# Notes on Designing a Helical Minibinder Against a Tyrosine-Centred Site

The most distinctive residue of this site is a tyrosine on the target: a broad aromatic ring with a polar hydroxyl at its tip. It can take greasy contact on its faces and a hydrogen bond at its edge, so a binder has to serve both sides of its character. The target is the Na(+)-translocating NADH-quinone reductase subunit F from Mesonia, possibly a single domain of it. Structures and outcomes alike are computed here; nothing is measured.

Target sequence: MAFKKRTEKAISKLYIAFHKGELHPNCHCKCAVGNILNQADFWAGFSDNIGKGNLNYVGKVHQVLGRKYAGFTPQELLNIEVIFLKKLKYNSSRNGSYNQDDLFYGLEAVIKYLCQLDKQPNLLRIEELLDYQPKKTSLLV

Starting minibinder, 66 residues: SMSFKEKKKKAEELIEELKEKVGDNIDVRAAVKLLSFVLKEFDDEDDEEKLDKLIQLMEEVLEDFQ

Modelled complex:
Amino acid sequence: MAFKKRTEKAISKLYIAFHKGELHPNCHCKCAVGNILNQADFWAGFSDNIGKGNLNYVGKVHQVLGRKYAGFTPQELLNIEVIFLKKLKYNSSRNGSYNQDDLFYGLEAVIKYLCQLDKQPNLLRIEELLDYQPKKTSLLV
Amino acid sequence: SMSFKEKKKKAEELIEELKEKVGDNIDVRAAVKLLSFVLKEFDDEDDEEKLDKLIQLMEEVLEDFQ
């Protein structure tokens, strides 16, 4: 089994943020993509509405130039975040907190996407990969 | 067919057209600043494919604001 190095590094950073309590959907530097980019928020400038996953014109220029960040294109970074936020049912006007199980299922969706990008779609044992056992499965959503 | 220098000049002309016709759009202004910087650094024919794609993108933007 061979993940690409970008995927191994991304999972490692998400693992650390998840267990240190540094995975916060309300902050661009501490959300899924922010943590992959070492708590950076410049990637938020690639879209006028991150939740929709569409590049703005600046993001399109970066993409056309072939720029990659932590090994991901601007569009791939937006896809990662949209998948994470969508699984969490994120709402920016909601004052909700997200418990550790919620964050786990968000990361599970992200890791499955990363596996699809690496053409490794049958990865099992996300609980082992993140070293975490949620109280119930994500099969309900 | 257009040379790399001719394409670069066309791209610069498209940037000026974007500034003139749609320069009050914040997203376009931010993109134009980035494009202006990038084009000054394009001195290598290895950049020709990127230059073609940037030209196409600018033409599409101009059509969106028709």
């Amino acid at each position: 089994m061979a993940f690409k190095k970008r995927t191994e590094k991304a999972i490692s950073k998400l693992y650390i943020a998840f267990h240190k309590g540094e995975l916060h959907p309300n902050c661009h530097c501490k959300c899924a993509v922010g943590n992959i980019l070492n708590q950076a928020d410049f990637w938020a400038g690639f879209s006028d509405n991150i939740g929709k996953g569409n590049l703005n014109y600046v993001g399109k220029v970066h993409q056309v130039l072939g720029r990659k960040y932590a090994g991901f294109t601007p569009q791939e970074l937006l896809n990662i975040e949209v998948i994470f936020l969508k699984k969490l049912k994120y709402n920016s006007s909601r004052n909700g907190s997200y418990n550790q199980d919620d964050l786990f299922y968000g990361l599970e969706a992200v890791i499955k996407y990363l596996c699809q990008l690496d053409k490794q779609p049958n990865l099992l044992r996300i609980e082992e990969l993140l070293d975490y056992q949620p109280k119930k499965t994500s099969l309900l959503v | 067919s257009m040379s790399f220098k001719e394409k670069k000049k066309k791209a610069e002309e498209l940037i000026e057209e974007l500034k003139e016709k749609v320069g009050d759009n914040i997203d376009v202004r931010a993109a134009v600043k980035l494009l202006s910087f990038v084009l000054k650094e394009f001195d290598d024919e290895d950049d020709e494919e990127k230059l073609d794609k940037l030209i196409q993108l600018m033409e599409e933007v101009l059509e969106d604001f028709q």

The tyrosine is Y57 of the target. Around it lie the target's V58, V61, V64 and L65, an apolar stripe broken by polar neighbours: K60, H62, and the loop residues D48, N56 and R67. The binder answers with two helices. On helix 2, D27 hydrogen-bonds to the backbone of Y57 while sitting close to D48, a like charge. V28 and A31 cover Y57, L34 and L35 cover V61, and V38 reaches L65. On helix 3, K50 meets L65, K53 and L54 meet V64, L57 lies over K60 and V61, and V61, D64 and F65 of the binder return to Y57.

Each design below is compared with the parent, meaning the best design so far. Pause after each mutation and guess its outcome.

1. The first design carries K50->S/D64->L, both on helix 3. In the parent, K50 hydrogen-bonds to the backbone of the target's L65 and lies against that residue, while D64 hydrogen-bonds to Y57. The modelled interaction gets weaker, and the parent stays. The model settles on no reliable pose, so there are no new contacts to read. A likely reason is that serine is too short to cover L65 and leucine cannot hydrogen-bond to Y57, though the pair cannot be separated.

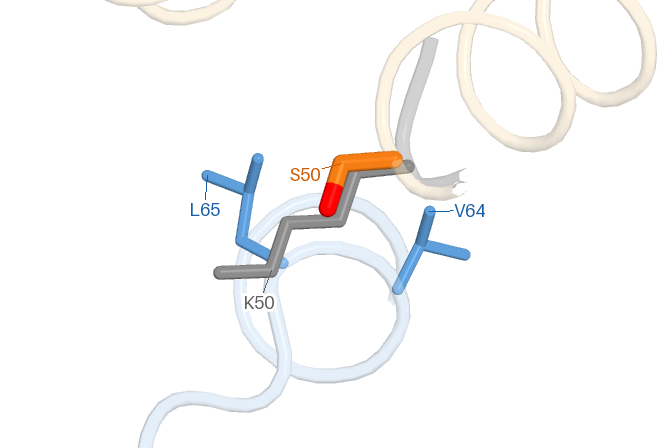
K50->S laid onto the parent's pose, with the old side chain in gray, the new one in orange and the target's V64 and L65 in blue. These views use one predicted model apiece and draw its polar contacts as dashes; the discussion ignores those that don't recur across predictions.

2. Next comes L34->I alone, in the middle of helix 2, where L34 rests on V61 and H62 of the target. It is a swap between two apolar side chains of equal size but different branching. This mutation is predicted to be deleterious, and the parent is kept. No trustworthy pose emerges; perhaps the changed shape fits less well against V61 and H62.

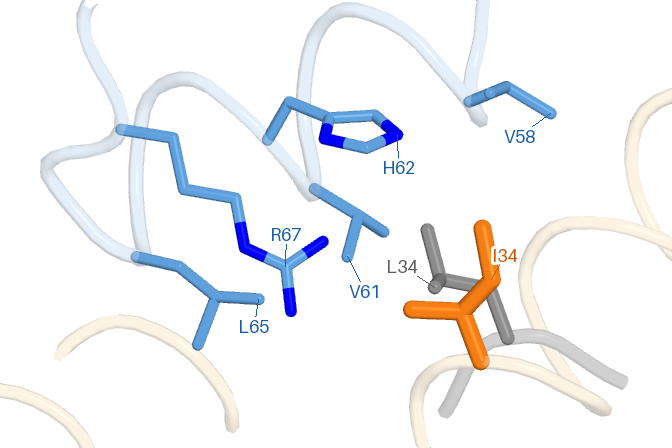
L34->I, with the target's V58, V61, H62, L65 and R67.

3. L34->I/K50->L keeps the same isoleucine and adds a leucine at the start of helix 3. The parent again has L34 on V61 and H62, and K50 bonded to and resting on L65. The modelled interaction gets stronger, and both mutations are carried forward. I34 keeps V61 but gives up H62; L50 covers V64 and L65. D27 gains a hydrogen bond to the backbone of V58, D64 now also rests on Y57, and K53 lets go of V64. Since L34->I alone did not help, the leucine probably matters, as an apolar side chain suits V64 and L65.

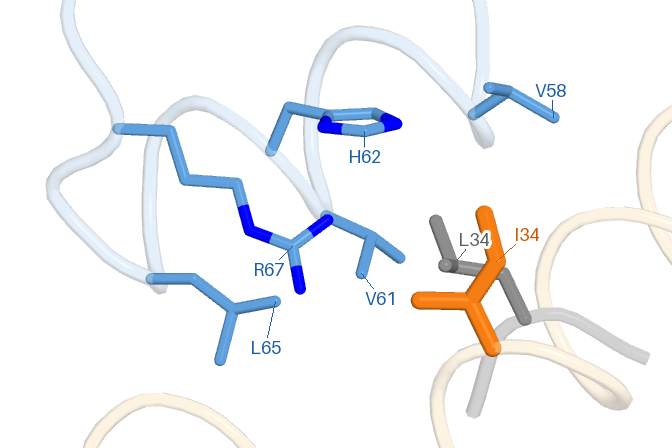
L34->I in the design that also carries K50->L, with the target's V58, V61, H62, L65 and R67.

4. D27->Y/A31->V changes two neighbouring turns of helix 2. D27 now hydrogen-bonds to the backbone of both Y57 and V58, touches N56 and Y57, and still sits near D48. A31 is a small residue against Y57 and V58. The pair is predicted to be strongly deleterious, so the parent is unchanged. No pose can be trusted. Both new side chains are larger, and crowding near Y57 is a plausible cause.

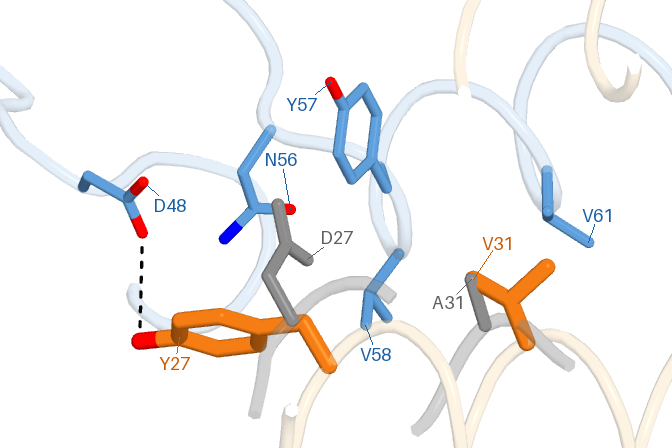
D27->Y and A31->V, with the target's D48, N56, Y57, V58 and V61.

5. D27->K/L54->F reverses the charge beside the target's D48 and puts an aromatic ring on helix 3, where L54 covers V64 and L65. On charge alone, lysine near D48 looks attractive. Yet the modelled interaction gets much weaker, and no dependable pose is found. Removing a like charge is evidently not enough to carry this pair; the phenylalanine may also be too bulky for its place.

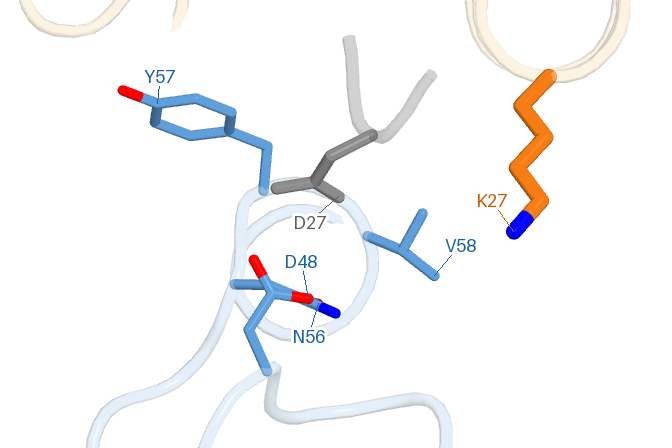
D27->K laid onto the parent's pose, with the target's D48, N56, Y57 and V58.

6. L54->Y/L57->M works entirely on helix 3. L54 lies on V64 and L65, and L57 on K60 and V61. The prediction is a large loss, again without a settled pose. Tyrosine brings bulk and a polar hydroxyl to an apolar patch, which may be the problem, but the methionine cannot be cleared of blame.

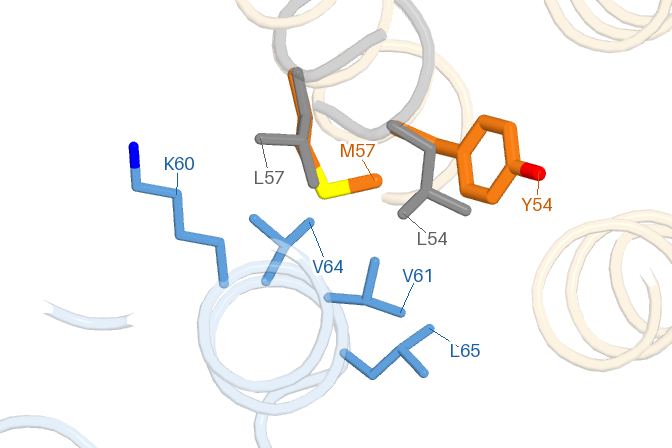
L54->Y and L57->M laid onto the parent's pose, with the target's K60, V61, V64 and L65.

7. A31->Q is a single mutation, so its result is easy to assign. The alanine sits against Y57 and V58 of the target; glutamine is longer and polar. The modelled interaction becomes far weaker, and the pose is lost. The likely reading is that there is little room here, and little use for a polar group.

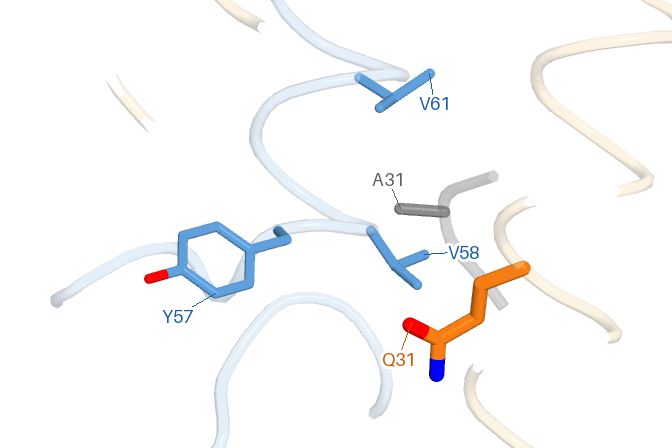
A31->Q laid onto the parent's pose, with the target's Y57, V58 and V61.

8. D27->L/A30->I makes helix 2 greasier. D27 holds its backbone hydrogen bonds to Y57 and V58, while A30 makes only slight contact with V58. The pair is predicted to be severely deleterious, with no pose to rely on. Leucine cannot replace the hydrogen bonds of D27, which may explain much of the loss, though the isoleucine is not tested apart.

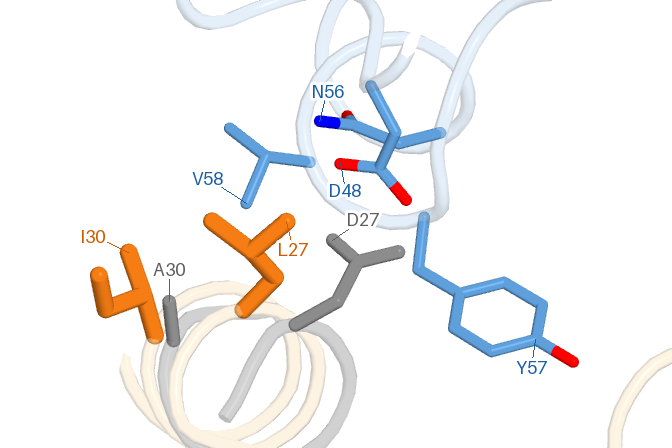
D27->L and A30->I, with the target's D48, N56, Y57 and V58.

9. D27->N/V61->T makes two gentle changes. Asparagine matches aspartate in size and can still hydrogen-bond, but without the charge near D48; the binder's V61, which touches Y57, becomes a threonine of similar size. Even so, the modelled interaction drops sharply and the pose is not resolved. Chemistry this conservative offers no obvious reason, and the missing contacts supply none.

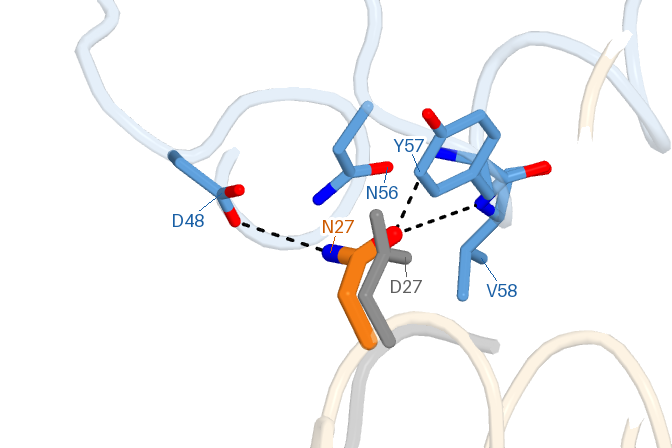
D27->N, with the target's D48, N56, Y57 and V58.

10. D64->Y stands alone near the end of helix 3, where D64 hydrogen-bonds to Y57 and rests against it. Tyrosine could in principle do both. It is nevertheless predicted to be strongly deleterious, with no reliable pose. Its much greater bulk is the simplest suspect.

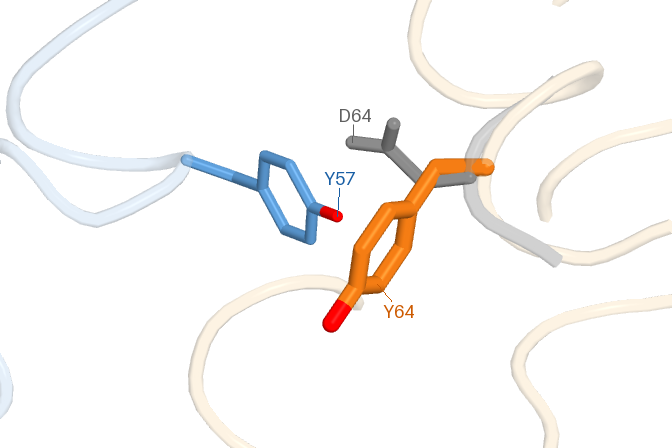
D64->Y laid onto the parent's pose, with the target's Y57.

11. L57->H, another single mutation, swaps the leucine lying over K60 and V61 for a polar, aromatic histidine. The modelled interaction weakens greatly, and no firm pose remains. Histidine is probably a poor substitute for an apolar side chain against V61.

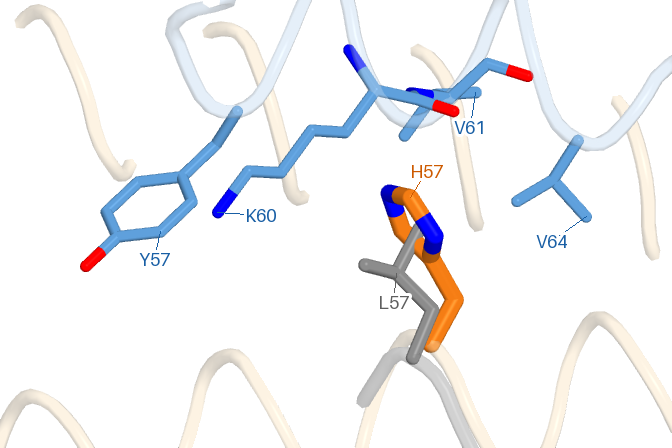
L57->H laid onto the parent's pose, with the target's Y57, K60, V61 and V64.

12. I34->T/V61->A trims both helices. I34 covers V61 of the target, and the binder's own V61 covers Y57. This pair is predicted to be heavily deleterious, and the parent holds. No pose is convincing. Each replacement gives up apolar surface, a reasonable explanation for the two together but not for either alone.

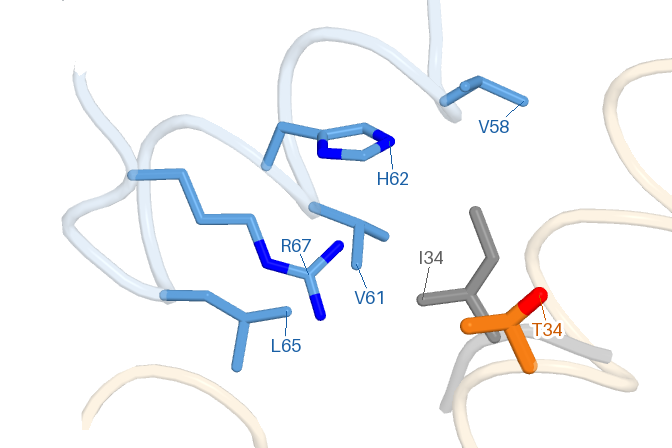
I34->T laid onto the parent's pose, with the target's V58, V61, H62, L65 and R67.

13. D27->N/D64->G brings the asparagine back with a new partner. D27 bonds to the backbone of Y57 and V58; D64 bonds to the side of the site held by Y57 and rests on that ring. The modelled interaction is again much weaker, with no usable pose. Glycine has no side chain to offer Y57, which may account for part of the loss.

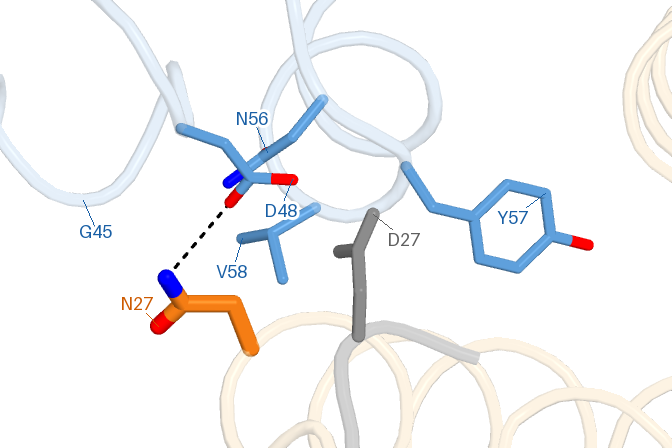
D27->N, with the target's G45, D48, N56, Y57 and V58.

14. A30->E places a negative charge on helix 2, at a position where the alanine makes only slight contact with V58. The modelled interaction gets much stronger, and E30 joins the parent. Its own contact is still just a light touch on V58, so the contacts do not explain the size of the gain.

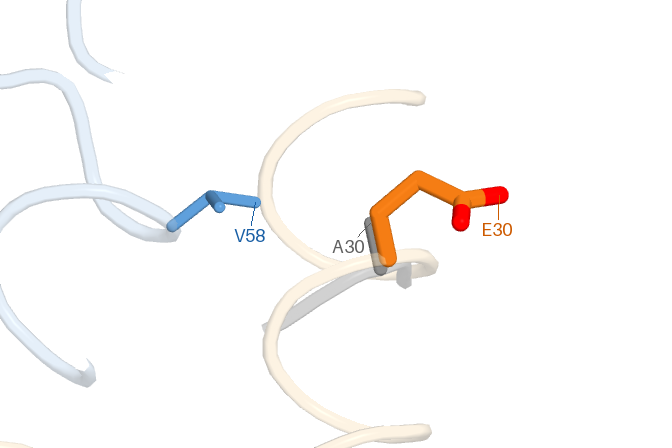
A30->E, with the target's V58.

15. V28->A/L54->V shortens one side chain on each helix. V28 lies on Y57; L54 lies on V64 and L65. The pair is predicted to be beneficial, and both mutations are carried forward. A28 still rests on Y57, V54 only grazes V64 and L65, and L57 now reaches V64 as well. Smaller side chains may let the helices sit better, but which mutation helps is unknown.

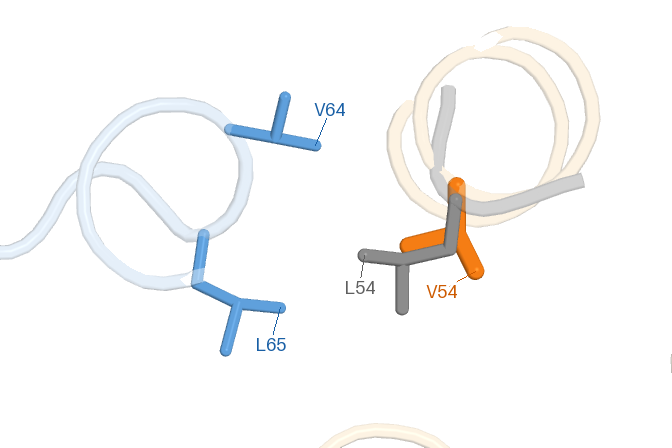
L54->V, with the target's V64 and L65.

16. D27->N/V61->T returns, the same pair as in design 9, now in a parent that also holds A28, E30 and V54. The old residues do the same jobs: D27 bonds to the backbone of Y57 and V58, and V61 touches Y57. This time the pair is predicted to be neutral, so the parent stays. N27 keeps both backbone hydrogen bonds and touches N56 and V58, while T61 still meets Y57. Preserved contacts fit an unchanged result, and the contrast with design 9 suggests that the surrounding sequence decides how much a mild change costs.

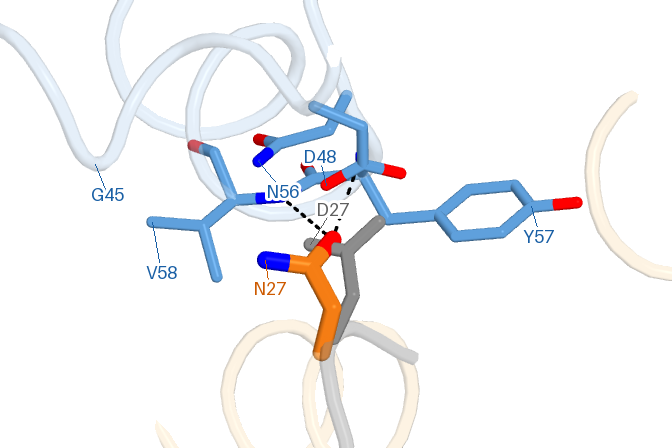
D27->N, with the target's G45, D48, N56, Y57 and V58.

17. A31->Q/V61->T repeats the glutamine against Y57 and V58, alongside the threonine against Y57. The modelled interaction gets much weaker, and the pose is lost. The threonine was tolerated beside N27 in this same parent, so suspicion falls on glutamine, which also failed alone in design 7. Size and polarity remain the likely objections.

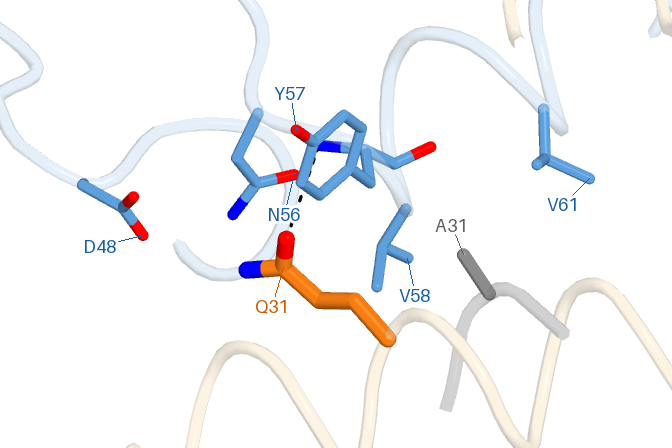
A31->Q, with the target's D48, N56, Y57, V58 and V61.

18. N25->H/L35->I pairs a loop residue that has no steady target contact with a helix 2 leucine that covers V61. The prediction barely moves, and the parent is retained. H25 now touches Y57, and I35 still covers V61. The added aromatic contact brings no visible gain, while one apolar side chain replaces another at position 35 without evident cost.

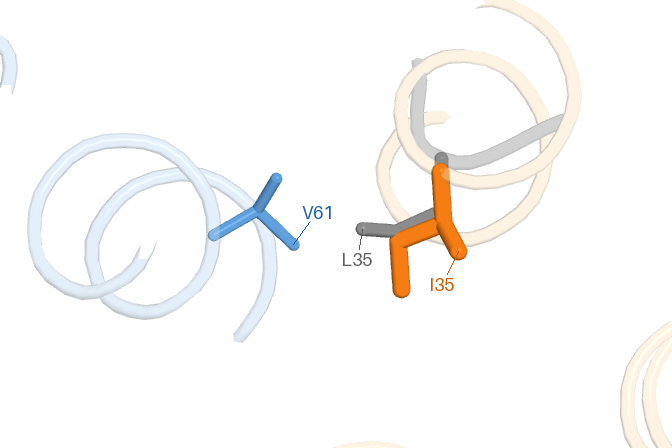
L35->I, with the target's V61.

The best design overall is therefore the parent from design 15, which carries V28->A, A30->E, L34->I, K50->L and L54->V. Its modelled interaction is much stronger than that of the starting design, and its predicted interface is confident.

Final sequence: SMSFKEKKKKAEELIEELKEKVGDNIDAREAVKILSFVLKEFDDEDDEELLDKVIQLMEEVLEDFQ

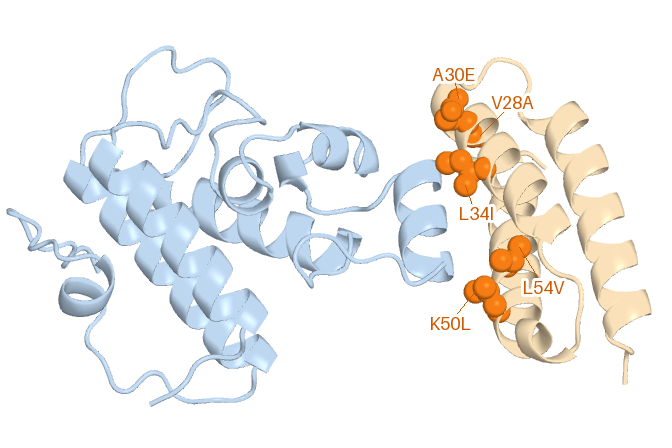
The whole final complex, with the target in pale blue, the binder in pale orange and the side chains that differ from the start as orange spheres.

What does this target want from a binder? The predictions favor an apolar core on both helices facing the target's V61, V64 and L65. Position 34 takes isoleucine when position 50 is leucine, position 35 accepts leucine or isoleucine, and position 57 is best left as leucine, since histidine alone costs a great deal. V38 and F65 also make contact, but they are never varied.

Around Y57 the predictions favor small or polar side chains over bulk. Position 31 wants alanine: glutamine fails alone and again in a pair, and valine fails in a pair. D64 is worth keeping, as tyrosine fails alone, and leucine and glycine fail in company. Position 27 wants a side chain that hydrogen-bonds to the backbone of Y57 and V58; aspartate does this despite D48 nearby, and asparagine matches it only in the later parent. At position 61, valine is the safe choice, and threonine is tolerated in that same later setting.

Glutamate at position 30 gives the clearest single gain, though its contacts do not say why. At positions 28 and 54, the smaller alanine and valine are favored as a pair, while aromatic rings at 54 appear only in failing pairs. Above all, avoid bulk beside Y57, avoid polar groups against V61, and retest mild mutations when the parent changes.